# Fitting a minibinder to a winged helix-turn-helix protein

How does a small protein grip a helical surface where glycines offer almost no side chain and nearby tryptophans offer large, flat rings? That was the problem posed by this bacterial winged helix-turn-helix domain-containing protein. Whether each edit strengthened or weakened binding was predicted by computation, as were the structures, and nothing was confirmed by measurement.

The target sequence, possibly one domain of the protein: MLTHIGITAGEIWQYLDQKESATLDELVRNIKKPRELVLMSLGWLSREGHVSVGDEHSNYVARLSSSSHA

The starting minibinder, 90 residues long: ESFEEILESLSAEEFLELMRQIFEAVEAAEEEGFEEFFSSPEVADFVESIPFYYNVLQQAARSGDEEAFERAAREMKRRIRRFLERVLSQ

Folding the sequences together gives this model.
Amino acid sequence: MLTHIGITAGEIWQYLDQKESATLDELVRNIKKPRELVLMSLGWLSREGHVSVGDEHSNYVARLSSSSHA
Amino acid sequence: ESFEEILESLSAEEFLELMRQIFEAVEAAEEEGFEEFFSSPEVADFVESIPFYYNVLQQAARSGDEEAFERAAREMKRRIRRFLERVLSQ
Repeated sequence: MLTHIGITAGEIWQYLDQKESATLDELVRNIKKPRELVLMSLGWLSREGHVSVGDEHSNYVARLSSSSHA
Repeated sequence: ESFEEILESLSAEEFLELMRQIFEAVEAAEEEGFEEFFSSPEVADFVESIPFYYNVLQQAARSGDEEAFERAAREMKRRIRRFLERVLSQ
């Protein structure tokens, strides 16, 4: 499970690097992984400071944070 | 010849190969049910970071972005050193 979280985190990071931002629904559609795994990987990315996640009208929006460059 | 000196001496290709081997080793340990080893938050975070940084390093290498590669490699080397220090002190 932990390695799957890390793999999925890498895929999310790569997607956001190209798209600047994405909703959870967009990530789930474009990442071939279960929604639960995408959410866990977003949690990890946020705790690590690589991604910021906002809650806008019951829709999570993820964006790379500047600390992902350190 | 410390492990730290070995890490600092690796070329980009050699470091990517090391990361691939670490990733495979951690995958195998997780599949074999060494779950007590992975239950610590610090160990879990380290294990999650390995495939993530492997992806970042591969992307930087493919794009020829040497600065991005060096930043990610420096951070991953810090995490490897910190993890080993923690394990050896216990």

The binder's fourth helix made most of the contacts, with F52 lying among target A9, G10, W13, W44, L45 and H50. Helices 2 and 3 met the target's N-terminal end, and helix 5 supplied a salt bridge. Each trial began from the best design so far, which we will call the working design, and its edits were kept only if they improved on it.

## Trial 1: F38I

Relative to the working design, F38I made the predicted interaction with the target much weaker. Binder F38, in helix 3, had rested against target L2. A shorter, branched isoleucine may not reach that leucine, but the variant could not be placed reliably, so we had no new contacts to inspect.

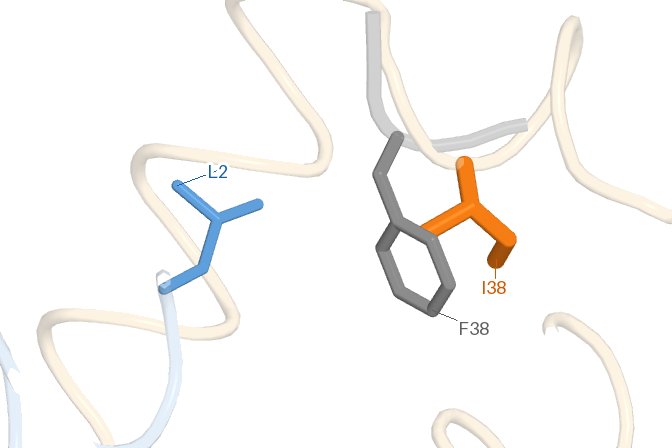
F38I overlaid on the earlier pose beside target L2, with the old side chain gray, the new one orange and the target blue. Dashes in these pictures mark polar contacts in a single prediction; the text counts only contacts that most of the models share.

## Trial 2: E30D+F38A+R71Q

E30D+F38A+R71Q appeared highly detrimental to predicted binding. Binder E30, in helix 2, had hydrogen-bonded to the backbone of target M1, L2 and T3, while R71 only grazed target H69. Shortening both E30 and F38 plausibly loosened the hold on the target's N-terminus, though no dependable complex emerged to show it.

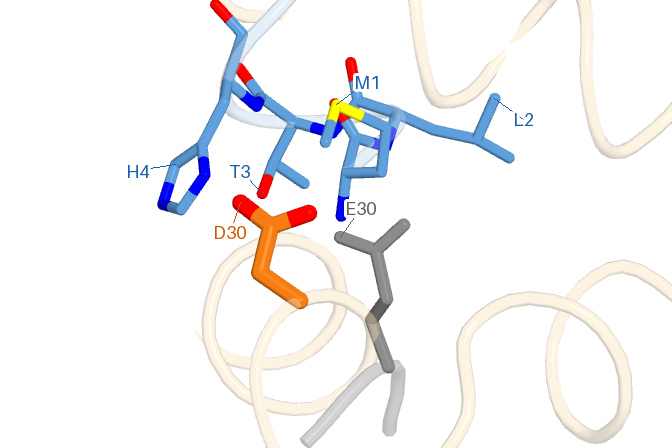
E30D overlaid on the earlier pose, with target M1, L2, T3 and H4.

## Trial 3: E27A+E30W+V47W+F52M

Our model suggested that E27A+E30W+V47W+F52M severely hindered recognition of the target. Binder E27 had hardly touched target T3, but the other edits removed the hydrogen-bonding carboxylate, added bulk beside target L2 and replaced the central aromatic ring. The binder's placement became uncertain, and no single edit could be blamed.

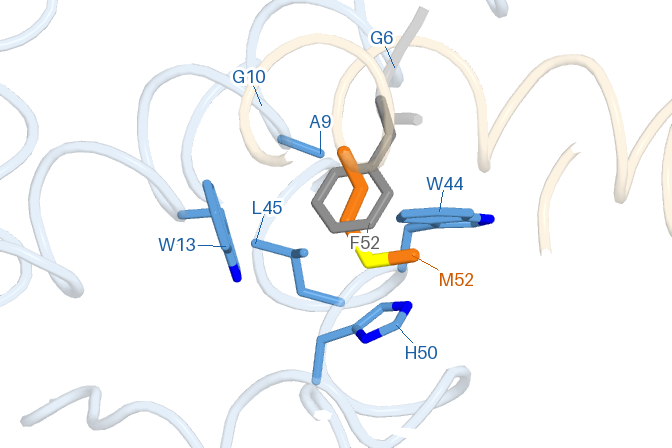
F52M on the earlier pose, among target G10, W13, W44, L45 and H50.

## Trial 4: F23H+P51L+R79S

F23H+P51L+R79S made the computed interaction far weaker than the working design's. Binder F23 had contacted target I7, P51 had lain against target T3, G6 and I7, and R79 had paired with target E48. Added polarity, crowding or the lost charge could each explain why no convincing arrangement was found.

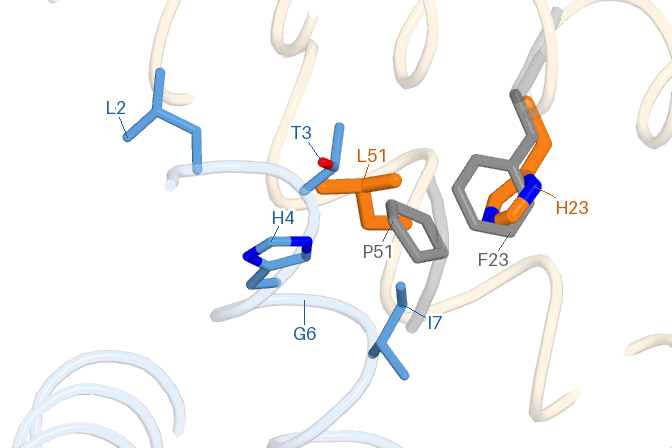
P51L and F23H on the earlier pose, near target T3, G6 and I7.

## Trial 5: A44L+R62K+E75Q

A44L+R62K+E75Q appeared very damaging to modelled binding. Of these binder positions, only A44 in helix 4 had made steady contact, with target L2. Leucine may have been too large there, but the edit was not isolated and the resulting geometry was unreliable.

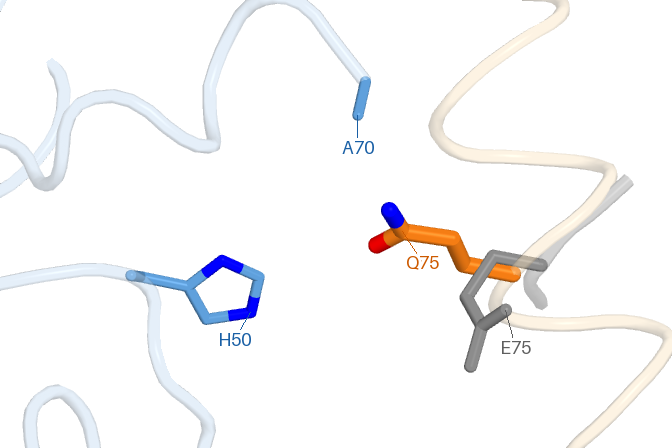
E75Q with target H50 and A70.

## Trial 6: N55D

Our model suggested that N55D greatly hindered recognition. Binder N55, in helix 4, had sat against target G10. Aspartate has nearly the same shape, so its charge, close to target E11, was the likely difficulty, although we had no trustworthy structure to check.

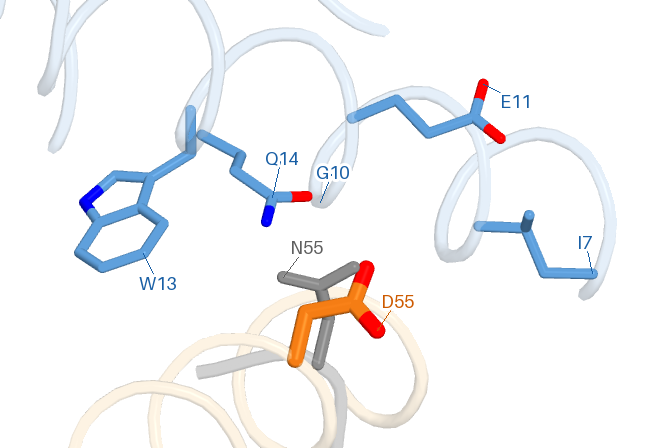
N55D on the earlier pose, facing target I7, G10, E11, W13 and Q14.

## Trial 7: P51Y

Compared with the working design, P51Y made the predicted interaction much weaker. Binder P51 had fitted over target G6, where the lack of a side chain lets helices approach closely. Tyrosine probably needed more room, and the variant found no clear position on the target.

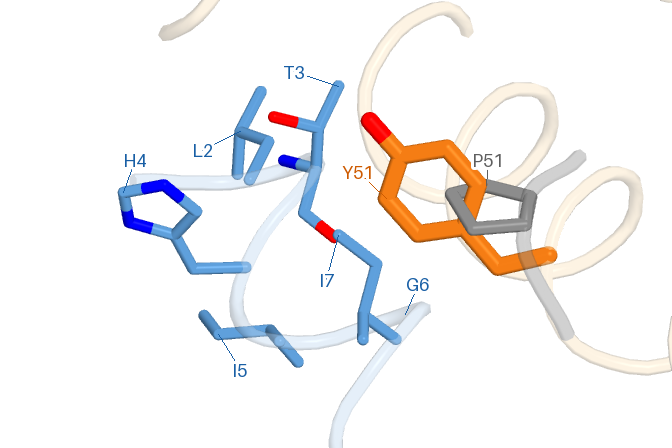
P51Y on the earlier pose, over target T3, G6 and I7.

## Trial 8: E30I+E48K+P51E+N55K

E30I+E48K+P51E+N55K appeared strongly detrimental to computed binding. It removed E30's hydrogen-bonding group, reversed a binder charge beside target W44, and introduced charges opposite target G6 and G10. Burying charge is costly, but without a credible complex these possible causes could not be separated.

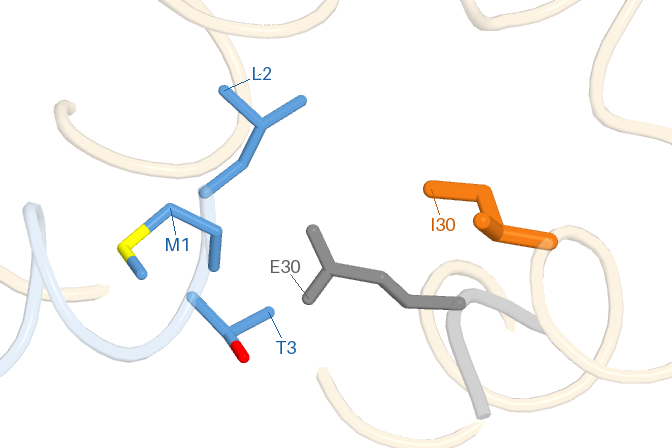
E30I on the earlier pose, beside target M1, L2 and T3.

## Trial 9: R71N

Our model suggested that R71N sharply hindered recognition. Binder R71, in helix 5, had merely brushed target H69, yet the variant could not be positioned with confidence. The contacts did not explain this result. The starting sequence remained the working design.

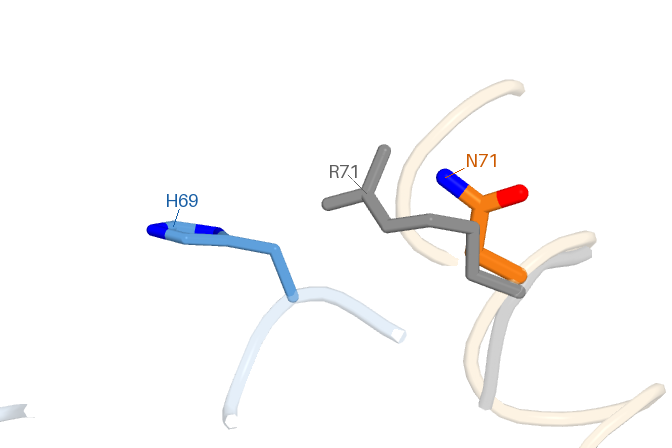
R71N on the earlier pose, near target H69.

## Trial 10: E48P

Relative to the working design, E48P made the predicted interaction far stronger. Binder E48 had lain against target L2, I5 and W44 and hydrogen-bonded to the tryptophan. Proline gave up that bond but kept the packing, and binder V47 gained contact with target T3. A compact, uncharged ring probably suited this greasy patch better, and proline is often tolerated near the beginning of a helix. The edit was carried forward.

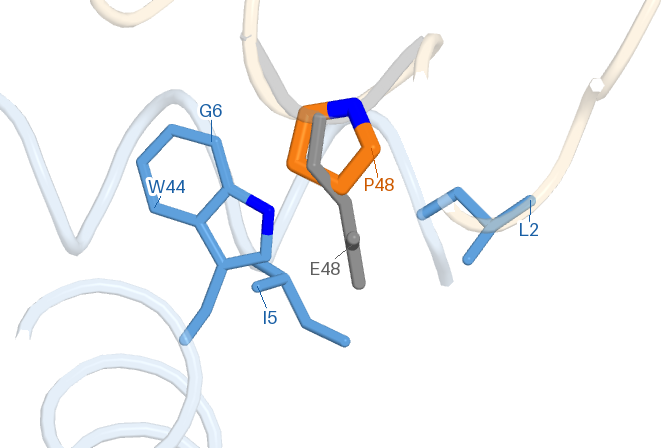
E48P with target L2, I5, G6 and W44.

## Trial 11: V56I+E75Q+V87I

V56I+E75Q+V87I appeared beneficial to predicted binding. Binder I56 kept valine's contact with target W13 while offering more nonpolar surface. Position 75, which had only skimmed target A70, now hydrogen-bonded to the backbone of target S68, and position 87 made no steady contact either way.

Binder D45 and S49 gained contacts with target W44, while V47, N55 and Q59 lost their packing against target T3, G10 and W13, respectively. The credit could not be divided, and all three edits entered the working design.

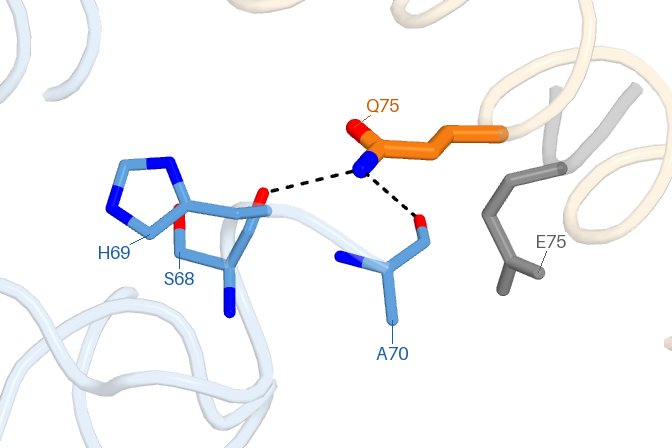
E75Q with target S68, H69 and A70.

## Trial 12: V26A

Our model suggested that V26A hindered recognition. At this helix 2 position, both valine and alanine scarcely reached target T3, and binder E30 even gained packing there. The contacts offered no clear cause, though valine may have supported the binder's own fold.

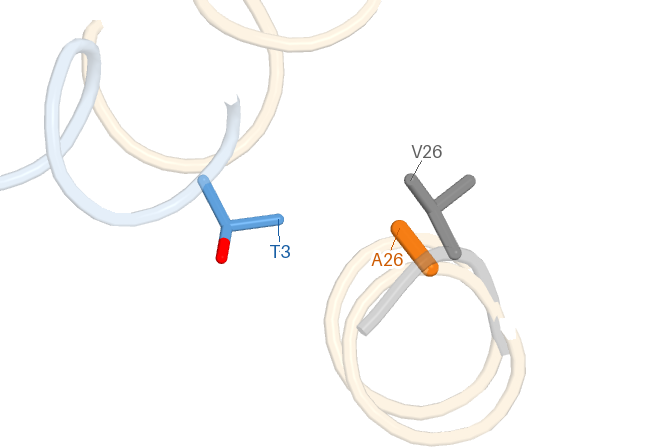
V26A beside target T3.

## Trial 13: P48F

P48F made the modelled interaction far weaker than the working design's. Binder P48 had nestled against target L2, I5 and W44, whereas the phenylalanine variant had no dependable placement. Being hydrophobic was apparently insufficient, and the larger ring may not have fitted.

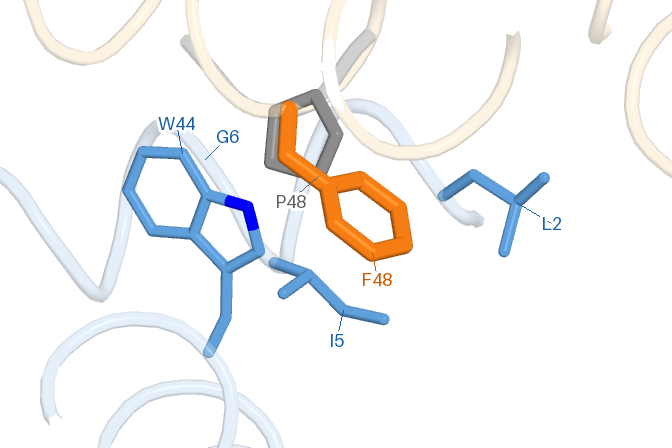
P48F with target L2, I5, G6 and W44.

## Trial 14: F23L+E30D+D45E+Y53R

F23L+E30D+D45E+Y53R appeared highly detrimental to predicted binding. Binder L23 lost the ring's contact with target I7. Binder E45 retained a salt bridge to target R47 but brought its negative charge near target E48. Meanwhile, binder D30 kept the N-terminal hydrogen bonds, and R53 still bonded to target H50. Lost packing and repulsion were therefore plausible causes, though neither was isolated.

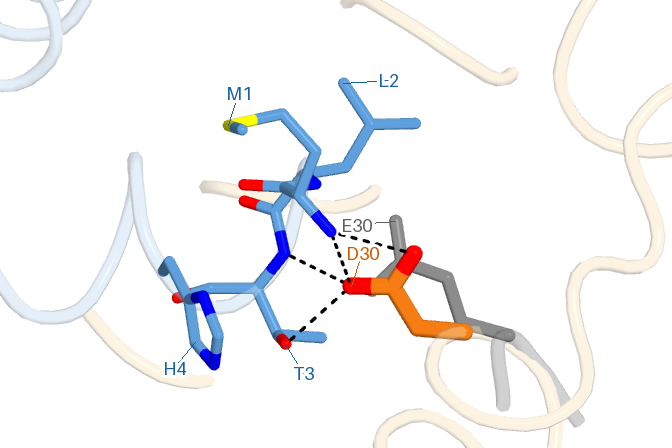
E30D with target M1, L2, T3 and H4.

## Trial 15: F23M+E30L+R71Q+Q75V

Our model suggested that F23M+E30L+R71Q+Q75V greatly hindered recognition. Binder M23 no longer held target I7, and the nonpolar L30 and V75 could not replace the hydrogen bonds to the target's N-terminus and S68. Binder Q71 only grazed target H69. In addition, binder F38 and A44 lost contact with target L2, and D45 came near target E48. The interface seemed to have loosened at both ends.

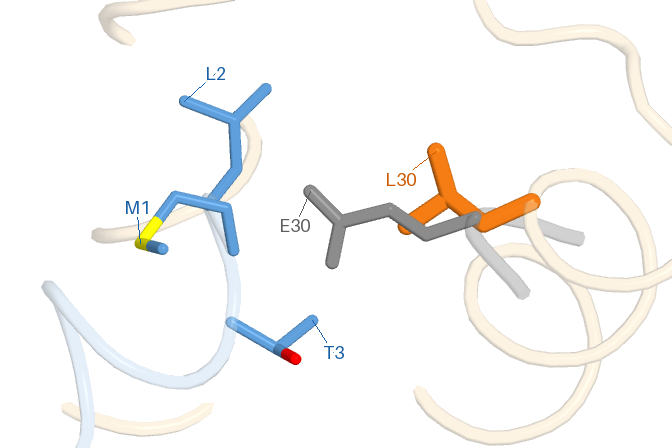
E30L with target M1, L2 and T3.

## Trial 16: F23Y+P51A+Q59T+A72M

Relative to the working design, F23Y+P51A+Q59T+A72M made the predicted interaction stronger. Binder Y23 kept an aromatic ring on target I7, and the small A51 preserved the fit over target T3, G6 and I7. Binder T59 packed against and hydrogen-bonded to target Q14, which glutamine had by then barely reached, and M72 made a new contact with target W13.

Binder E30 and V47 also gained packing on target T3. Together these gains apparently outweighed the costs: binder A44 and P48 lost target L2 and I5, respectively, and D45 lost its backbone hydrogen bond to target W44 while approaching target E48. All four edits were carried forward, sharing the credit.

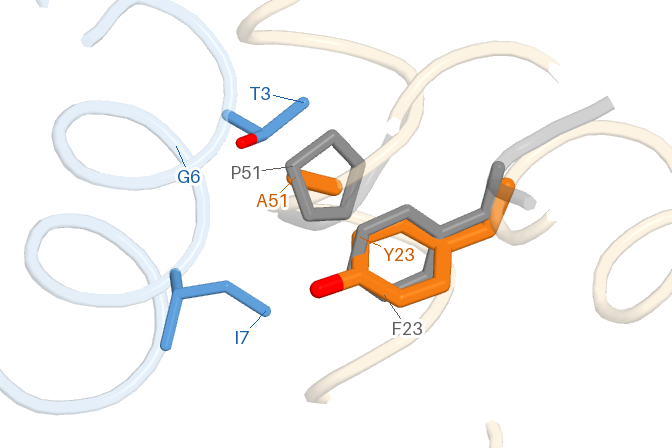
P51A and F23Y with target T3, G6 and I7.

## Trial 17: P48V

P48V appeared detrimental to computed binding. Valine touched target I5 as well as proline's partners, L2 and W44, and binder Y23, A44 and D45 gained contacts. However, binder E30 and V47 lost packing on target T3, and S49 lost target W44. Proline's constrained backbone may have positioned its neighbours in a way valine could not.

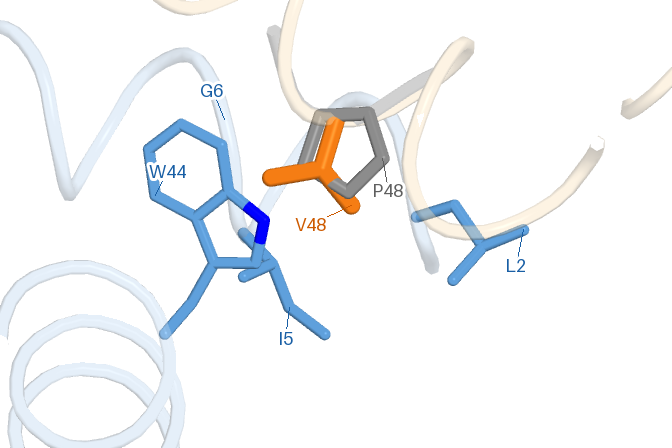
P48V with target L2, I5, G6 and W44.

## Trial 18: S49A

Our model suggested that S49A hindered recognition. Alanine lay against target W44 just as serine had, and binder D45, P48 and Y53 gained contacts with target W44, I5 and H50, respectively. Serine's hydroxyl may have helped shape this stretch of helix 4, but the contacts did not account for the decline.

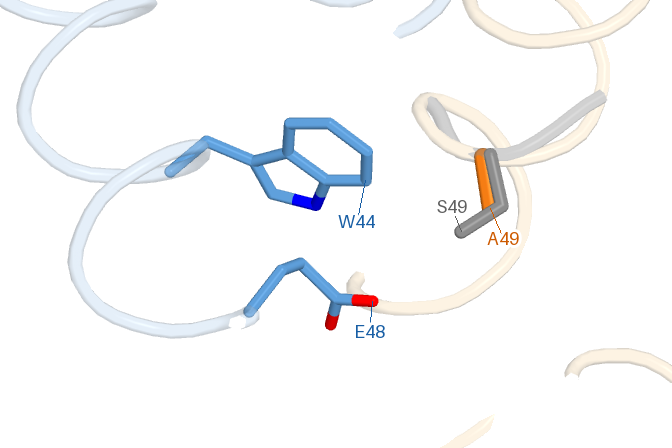
S49A with target W44 and E48.

## What this target wanted from a binder

The best design came from trial 16 and carried F23Y+E48P+P51A+V56I+Q59T+A72M+E75Q+V87I. It was predicted to bind far better than the start, with a confidently modelled interface.

Its sequence: ESFEEILESLSAEEFLELMRQIYEAVEAAEEEGFEEFFSSPEVADFVPSIAFYYNILQTAARSGDEEAFERMARQMKRRIRRFLERILSQ

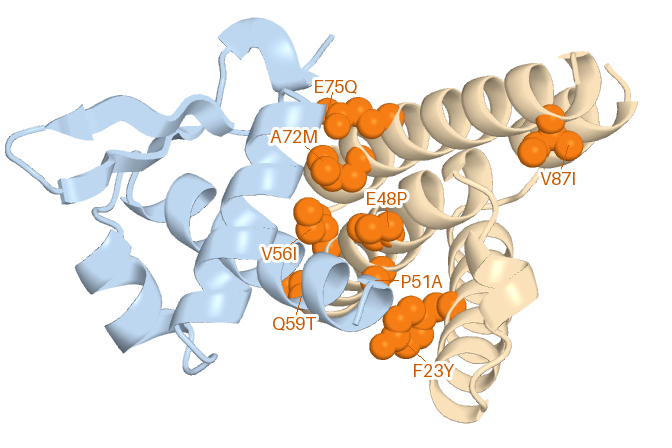
The whole final complex, with the target pale blue, the binder pale orange and side chains that differ from the start as orange spheres.

The predictions favored a closely fitting helix 4. Proline at binder position 48, against target L2 and W44, was the only gain traced to a single edit. Beside it went serine at 49, a small residue at 51 over target G6, and F52 among the target's tryptophans. Farther along, the nonpolar binder I56 covered target G10 and W13, the neutral N55 hydrogen-bonded to target E11, Q14 and the I7 backbone, and T59 bonded to target Q14.

Around that helix, the favored design had an aromatic ring at 23 against target I7 and glutamate at 30 holding the target's N-terminal backbone. Helix 5 contributed M72 against target W13, Q75 bonded to target S68, and R82 paired with target E48. Evidence for these choices came only from combined edits or the final structure.

The predictions argued against bulk at binder positions 48 and 51, negative charge at 55, and assuming that residues with little contact, such as V26, F38 and R71, could safely be trimmed. On this surface, additional contacts alone did not guarantee stronger predicted binding.